The target, an HTH asnC-type domain-containing protein: MILDDLDLQILQKLSEDGRRSLRSLAEDLDKSPTTIKKHLDELETNGYIKGYGASLNYSKLGYTEIALIELTIDKGKMLEIEMKISNNPHVFGVFDVTGEYDAVILARFKTKKELSELIKEINSVEFVLRTNTHIILNVIKDGLDFTRLIEQETK

The starting design, a 90-residue minibinder: SREAKLADFFRRMFRLAQSAQRSSDRQVRKFARELEAILREQARLGGGRGPERFLRRLEELARRAREKGADLLVRLTREIQAEYREIMRQ

Modelled complex:
Amino acid sequence: MILDDLDLQILQKLSEDGRRSLRSLAEDLDKSPTTIKKHLDELETNGYIKGYGASLNYSKLGYTEIALIELTIDKGKMLEIEMKISNNPHVFGVFDVTGEYDAVILARFKTKKELSELIKEINSVEFVLRTNTHIILNVIKDGLDFTRLIEQETK
Amino acid sequence: SREAKLADFFRRMFRLAQSAQRSSDRQVRKFARELEAILREQARLGGGRGPERFLRRLEELARRAREKGADLLVRLTREIQAEYREIMRQ
């Protein structure tokens, strides 16, 4: 699939407000609802839109303790260990990285006790060789502004 | 033994396929369900029976997953193929 200008406009509008109806999008973009639906269906089917969900304020929900955990992992076990860690519901990011460590884990918790328990769990996993934990003091920005990003590319 | 290695292999790969079904990426979830089905069928057949057909089914799954941008699933499937080949070569 090759994205055209209408596809990008649909993605921009939905990135700003995911509760937009087909009719609302059609009105804004001066297209028929049938045309918008066709483009939207293709964007979803081809994996450009991974899913829909609310953007939650986890701090207001009490998840104020955030950790960034760097790991070294036995090279033959990387994906298996990363996916095992990703099963923990406190974990919201797992990344392969270059450099001194092999993976980076992002997790959030309501309490320091829960955070400590995850660290102990990770350290007990066979083939996890070393961990290094950073406690996030403040979140300045989390997420991307797709509209701002794509404005540099649409000329 | 090969049988013991295969039993452990399928147990671990089944868990990985189930884990991938919790992805926030709908394409990863979709192909992870297909992967689980392929793994269950192969395990039911005894694990080592029909290795070429099993590997071919995985290759086709990986091709379709790549076309839809399910890159984690592609990587997982490729690692499954590699380990299975190693077990069967011994």
């Amino acid at each position: 699939m090759i994205l055209d200008d209408l596809d990008l406009q649909i993605l921009q509008k939905l990135s700003e407000d995911g509760r937009r109806s087909l009719r609302s999008l059609a009105e804004d973009l001066d297209k028929s609802p049938t045309t918008i639906k066709k483009h939207l269906d293709e964007l979803e089917t081809n994996g450009y839109i991974k899913g829909y969900g609310a953007s939650l304020n986890y701090s207001k929900l009490g998840y104020t303790e955030i950790a960034l955990i760097e790991l070294t992992i036995d090279k033959g076990k990387m994906l298996e260990i990363e996916m095992k860690i990703s099963n923990n519901p406190h974990v919201f990011g797992v990344f392969d990285v270059t450099g001194e460590y092999d993976a980076v884990i992002l997790a959030r918790f309501k309490t320091k006790k829960e955070l400590s328990e995850l660290i102990k769990e990770i350290n007990s996993v066979e083939f996890v060789l070393r961990t290094n934990t950073h406690i996030i003091l403040n979140v300045i920005k989390d997420g991307l502004d797709f509209t701002r990003l794509i404005e540099q590319e649409t000329k | 033994s090969r049988e013991a290695k295969l039993a452990d292999f399928f147990r671990r790969m089944f868990r990985l396929a189930q884990s991938a079904q919790r992805s926030s990426d709908r394409q990863v979830r979709k192909f992870a369900r297909e992967l689980e089905a392929i793994l269950r069928e192969q395990a039911r057949l005894g694990g080592g029976r029909g290795p070429e057909r099993f590997l071919r089914r995985l290759e086709e799954l990986a091709r379709r997953a790549r076309e839809k941008g399910a890159d984690l699933l592609v990587r997982l499937t490729r690692e499954i193929q590699a380990e299975y080949r190693e077990i069967m070569r011994q």

The site had two parts. On one side, target helix residues Leu79 and Met83 formed a hydrophobic patch, bordered by Glu80, Glu82, Asn87 and the strand residue Asp96, and the binder covered it with helices 1 and 4. On the other, target Glu44, Thr45, Asn46 and the loop residue Lys50 offered a polar surface to the start of binder helix 2, the loop before it, and helix 3. All structures and outcomes here were computed rather than measured, with each effect judged by comparing predicted interfaces.

The binder's Arg75→Tyr mutant roughly matched the starting design in predicted binding. Arg75, on helix 4, had rested against target Leu79 and formed salt bridges with Glu82 and Asp96. Tyrosine kept the packing and hydrogen-bonded to Asp96. Elsewhere, binder Leu16, Lys68 and Gly69 gained contacts with target Leu79, Thr45 and Lys50, respectively, while binder Arg26 lost its bonds to Glu44 and Lys50, and Gln27 its bond to Glu44. Gains and losses apparently cancelled, and the starting sequence remained the working design.

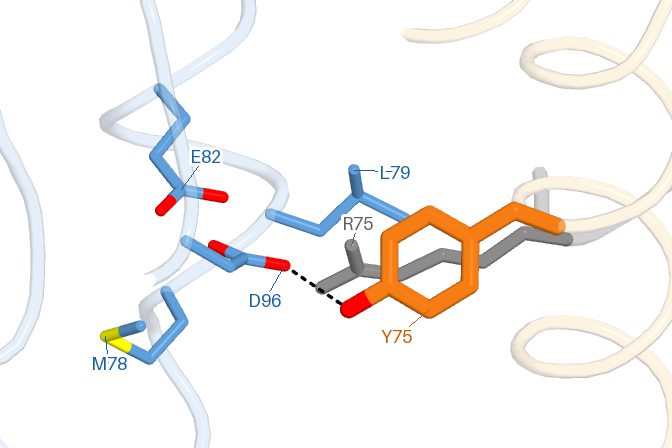
Arg75→Tyr beside target Met78, Leu79, Glu82 and Asp96, with the old side chain gray, the new one orange and target residues blue. The close-ups each come from a single predicted structure, whose polar contacts are dashed; the text goes by what most predictions agree on, which may be fewer bonds.

For Asp25→Pro, the computed verdict was a less stable complex. This binder loop aspartate had lain against target Lys50 and paired with its charge. Proline cannot make that salt bridge and also restricts the backbone. Either could have mattered, but the mutant could not be placed reliably on the target.

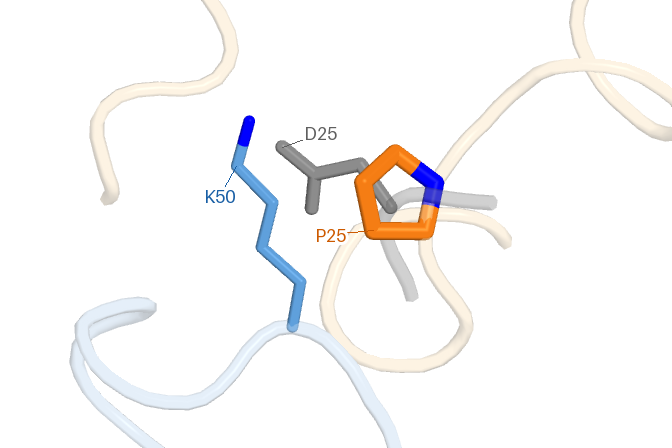
Asp25→Pro, laid onto the earlier pose, near target Lys50.

With Lys68→Ala, predicted affinity was neither appreciably raised nor lowered. The lysine, on binder helix 3, had hydrogen-bonded to target Asn46, whereas alanine only grazed Thr45, Asn46 and Gly47. That bond seemed to be worth little, as is common where water competes for polar groups. The working design kept its lysine.

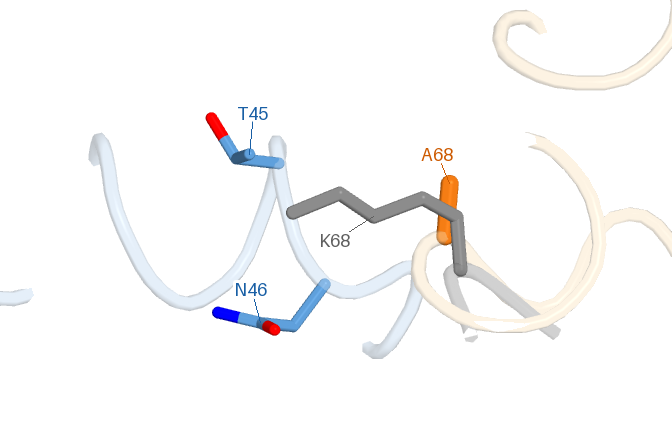
Lys68→Ala beside target Thr45 and Asn46.

Arg75→Val + Glu79→Leu produced looser predicted binding than the working design. Both original helix 4 residues had leaned on target Leu79, and the mutant's contacts were uncertain. Valine gave up the salt bridges to target Glu82 and Asp96 without offering tyrosine's reach or hydrogen bond. That is a plausible cost, though it could not be separated from the leucine's effect.

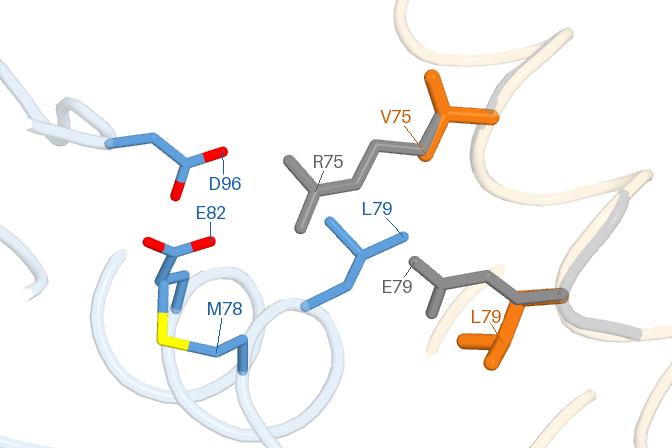
Arg75→Val + Glu79→Leu, laid onto the earlier pose, with target Met78, Leu79, Glu82 and Asp96.

In the Leu16→Arg mutant, the binder's modelled hold was weaker. Leu16, on helix 1, had packed against target Glu80 and Met83. An arginine might look attractive near Glu80, but no dependable arrangement emerged. Putting a charge against the methionine probably cost more than any ion pair could return.

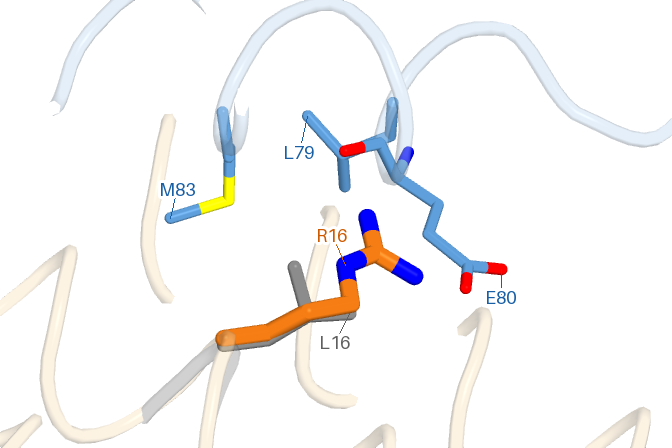
Leu16→Arg, superimposed on the earlier pose, with target Leu79, Glu80 and Met83.

Built into the working design, Arg26→His left predicted binding about where it was. Arg26, on binder helix 2, had made a salt bridge to target Glu44 and a backbone-to-backbone hydrogen bond with Lys50. Histidine lost the bridge but kept the backbone bond, packed against Lys50 and hydrogen-bonded to the main chain of Glu44 and Lys50. These contacts presumably compensated, but the mutation was not carried forward.

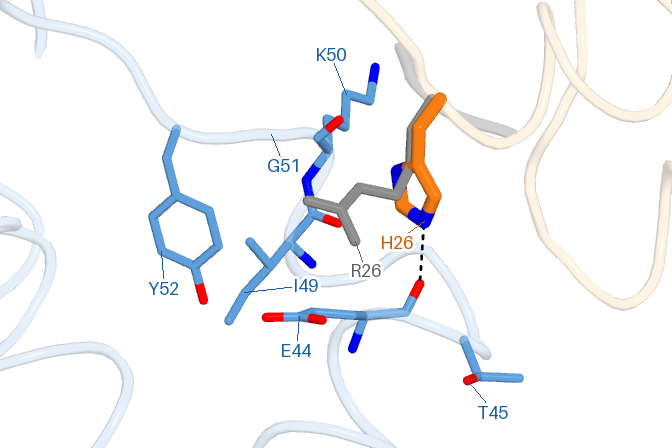
Arg26→His among target Glu44, Thr45, Ile49, Lys50, Gly51 and Tyr52.

The Leu76→Phe mutant fell short of the working design in predicted binding. Leu76, on binder helix 4, had touched both Leu79 and Met83 of the target. Phenylalanine is also hydrophobic, so the likelier problem was fitting a larger, rigid ring there, although the model was too uncertain to show it.

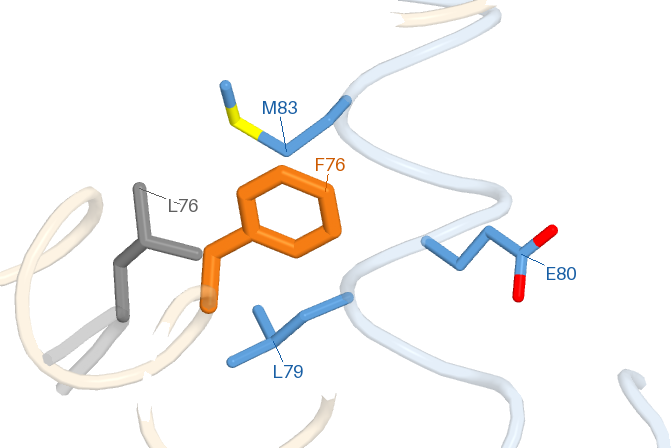
Leu76→Phe beside target Leu79, Glu80 and Met83.

Ala20→Lys was judged destabilizing for the modelled complex. The alanine, on binder helix 1, had only brushed target Met83, so there was little contact to lose. The lysine had no trustworthy placement, but a long, charged side chain may have been hard to accommodate beside the hydrophobic patch.

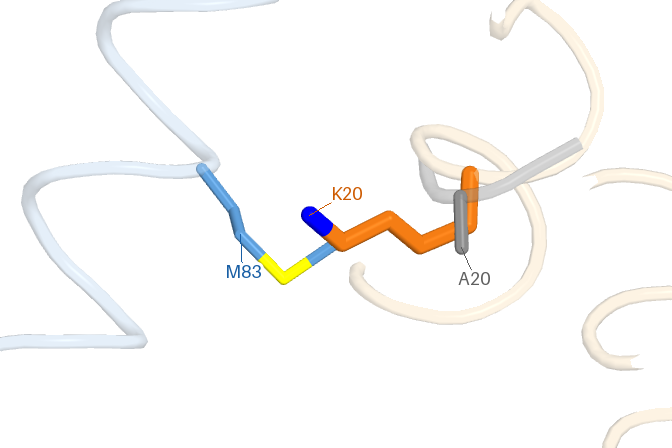
Ala20→Lys, laid onto the earlier pose, near target Met83.

With Arg12→Phe + Glu79→Asp, expected affinity was lowered. Binder Arg12, on helix 1, had formed a salt bridge with target Glu80, which phenylalanine cannot do. Shortening binder Glu79 may also have drawn it away from target Leu79. The mutant's interface was poorly defined, and either change could have been responsible.

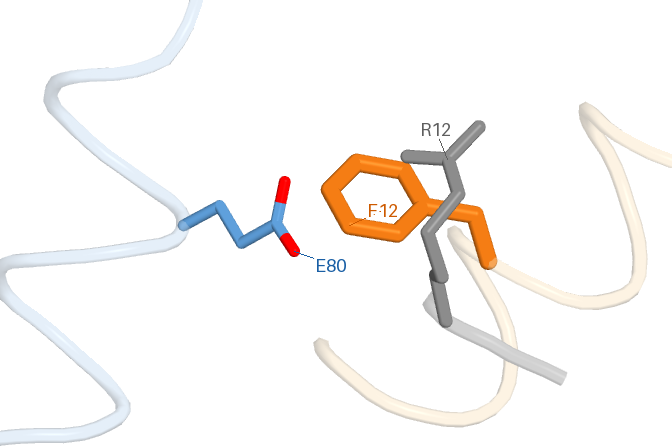
Arg12→Phe near target Glu80.

Ser24→Arg gave tighter predicted binding and was taken into the working design. The serine, in the binder loop before helix 2, had made glancing contact with target Lys50. Arginine extended to Gly51 and Gly53 as well, but just as lightly, so the contacts did not really explain the gain.

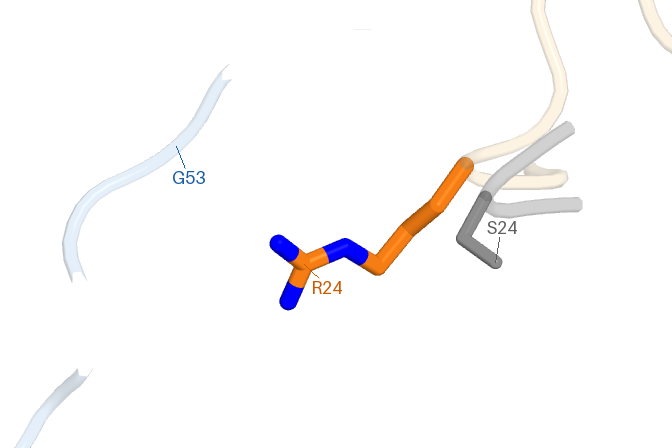
Ser24→Arg near target Gly53.

In the Arg12→Glu + Ser19→Asn mutant, the computed hold was far weaker than in the new working design. Binder Arg12 had paired with target Glu80, and binder Ser19 had hydrogen-bonded to target Asn87. Turning the ion pair into two neighbouring acids was the obvious suspect, but no reliable binding geometry was found, and the asparagine may have contributed.

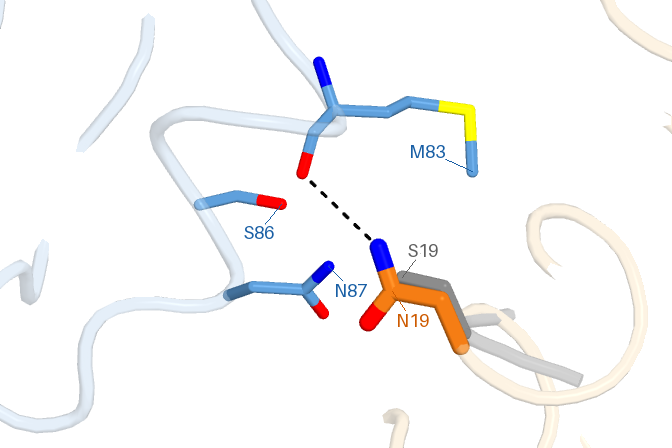
Ser19→Asn beside target Met83, Ser86 and Asn87.

Introduced together, Ala20→Phe + Gln27→Arg greatly loosened predicted binding. Gln27, on binder helix 2, had hydrogen-bonded to the backbone of target Glu44 and Thr45, a geometry that the longer arginine might not reproduce. Phenylalanine, like lysine before it, added bulk where alanine had just reached target Met83. With the new contacts unresolved, both explanations stayed open.

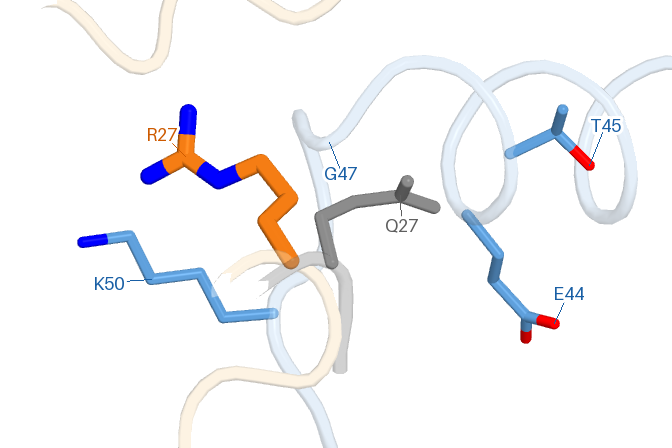
Gln27→Arg, superimposed on the earlier pose, with target Glu44, Thr45, Gly47 and Lys50.

The Leu72→Val + Leu76→Tyr mutant trailed the working design by a wide margin in predicted binding. Both helix 4 leucines had sat against target Met83, with Leu76 also covering Leu79. Valine may have left a gap, while tyrosine may have fitted as awkwardly as phenylalanine seemed to. The model settled on no convincing complex that could distinguish these effects.

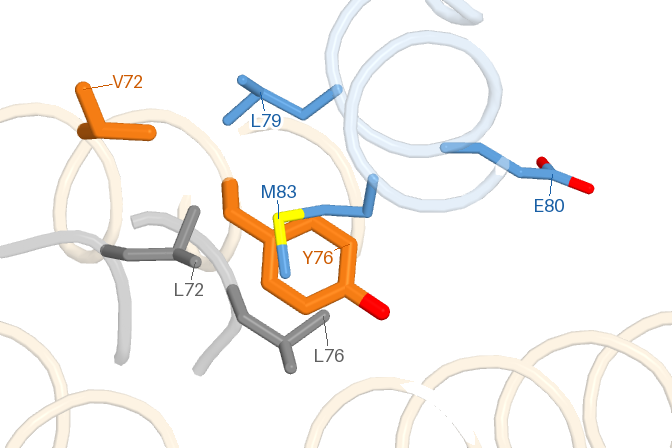
Leu72→Val + Leu76→Tyr beside target Leu79, Glu80 and Met83.

For Ser19→Ile, the prediction was a large stabilization of binding, and the mutation joined Arg24 in the working design. This helix 1 position gave up its hydrogen bond to target Asn87 and instead packed against both Met83 and Asn87. Isoleucine probably extended the hydrophobic cover that binder Leu16, Leu72 and Leu76 gave the methionine, which appeared to be worth much more than the serine's bond.

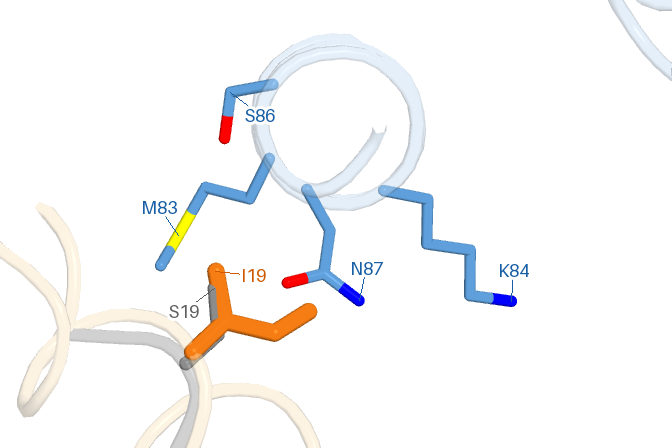
Ser19→Ile among target Met83, Lys84, Ser86 and Asn87.

With Arg15→Glu + Glu79→Val, predicted affinity rose, and both mutations were kept. Binder Arg15, on helix 1, had had no consistent partner, while glutamate lightly touched target Lys84, suggesting a better charge match. On helix 4, valine packed against target Leu79 as the glutamate had, but without bringing a charge to a nonpolar surface. Neither mutation was tested alone, so the credit belonged to the pair.

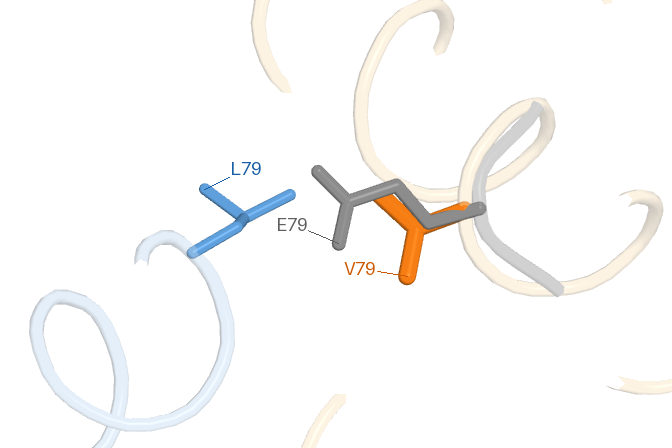
Glu79→Val beside target Leu79.

Ile19→Gln + Lys68→His produced much looser modelled binding than the working design. Glutamine still lay against target Met83 and Asn87, and even added hydrogen bonds to Ser86 and the Met83 backbone. Histidine exchanged the lysine's bond and packing with target Asn46 for packing against Thr45. Since alanine had earlier been tolerated at binder position 68, suspicion fell on putting a polar amide in isoleucine's place, though a penalty from histidine could not be excluded.

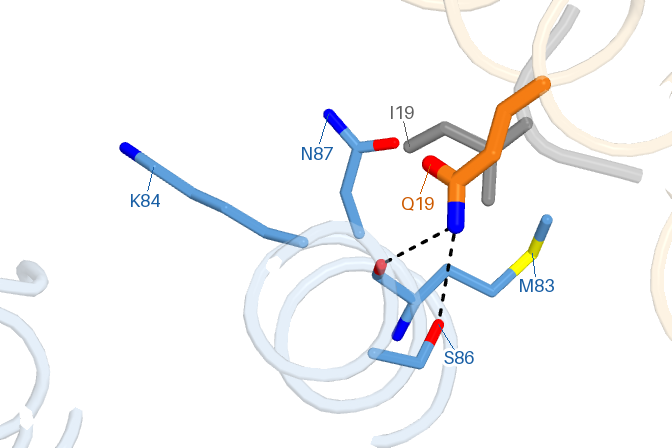
Ile19→Gln among target Met83, Lys84, Ser86 and Asn87.

The best design of the series carried Arg15→Glu + Ser19→Ile + Ser24→Arg + Glu79→Val. Its predicted binding was far better than that of the starting design, and its interface was modelled with confidence, although binder Arg12 lay near the like-charged target Lys77, and binder Glu83 near target Glu80.

Its sequence: SREAKLADFFRRMFELAQIAQRSRDRQVRKFARELEAILREQARLGGGRGPERFLRRLEELARRAREKGADLLVRLTRVIQAEYREIMRQ

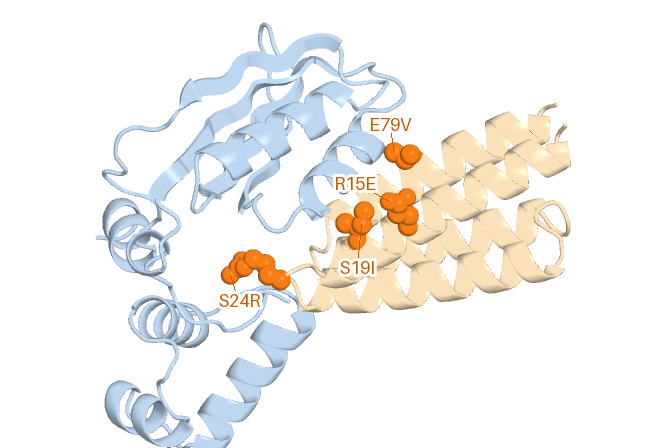
The whole final complex, with the target pale blue, the binder pale orange and the side chains that differ from the start as orange spheres.

Above all, the predictions favored a close-fitting aliphatic cover for target Leu79 and Met83, made of leucines at binder positions 16, 72 and 76 and isoleucine at 19. Valine at 79 helped as part of a pair with glutamate at 15, and arginine at 24 helped for reasons that remained unclear. Around the patch, the favored design kept binder Arg12 opposite target Glu80, Asp25 beside target Lys50, and Gln27 on the backbone of target Glu44 and Thr45. There was more freedom at binder position 68, which accepted alanine, and at 26 and 75, which accepted histidine and tyrosine, respectively, both still able to hydrogen-bond. The predictions argued against arginine at 16, proline at 25, aromatic rings at 76 and large side chains at 20. Less certainly, because the evidence came from paired mutations, they also disfavored giving up the positive charge at 12 or placing a polar amide at 19.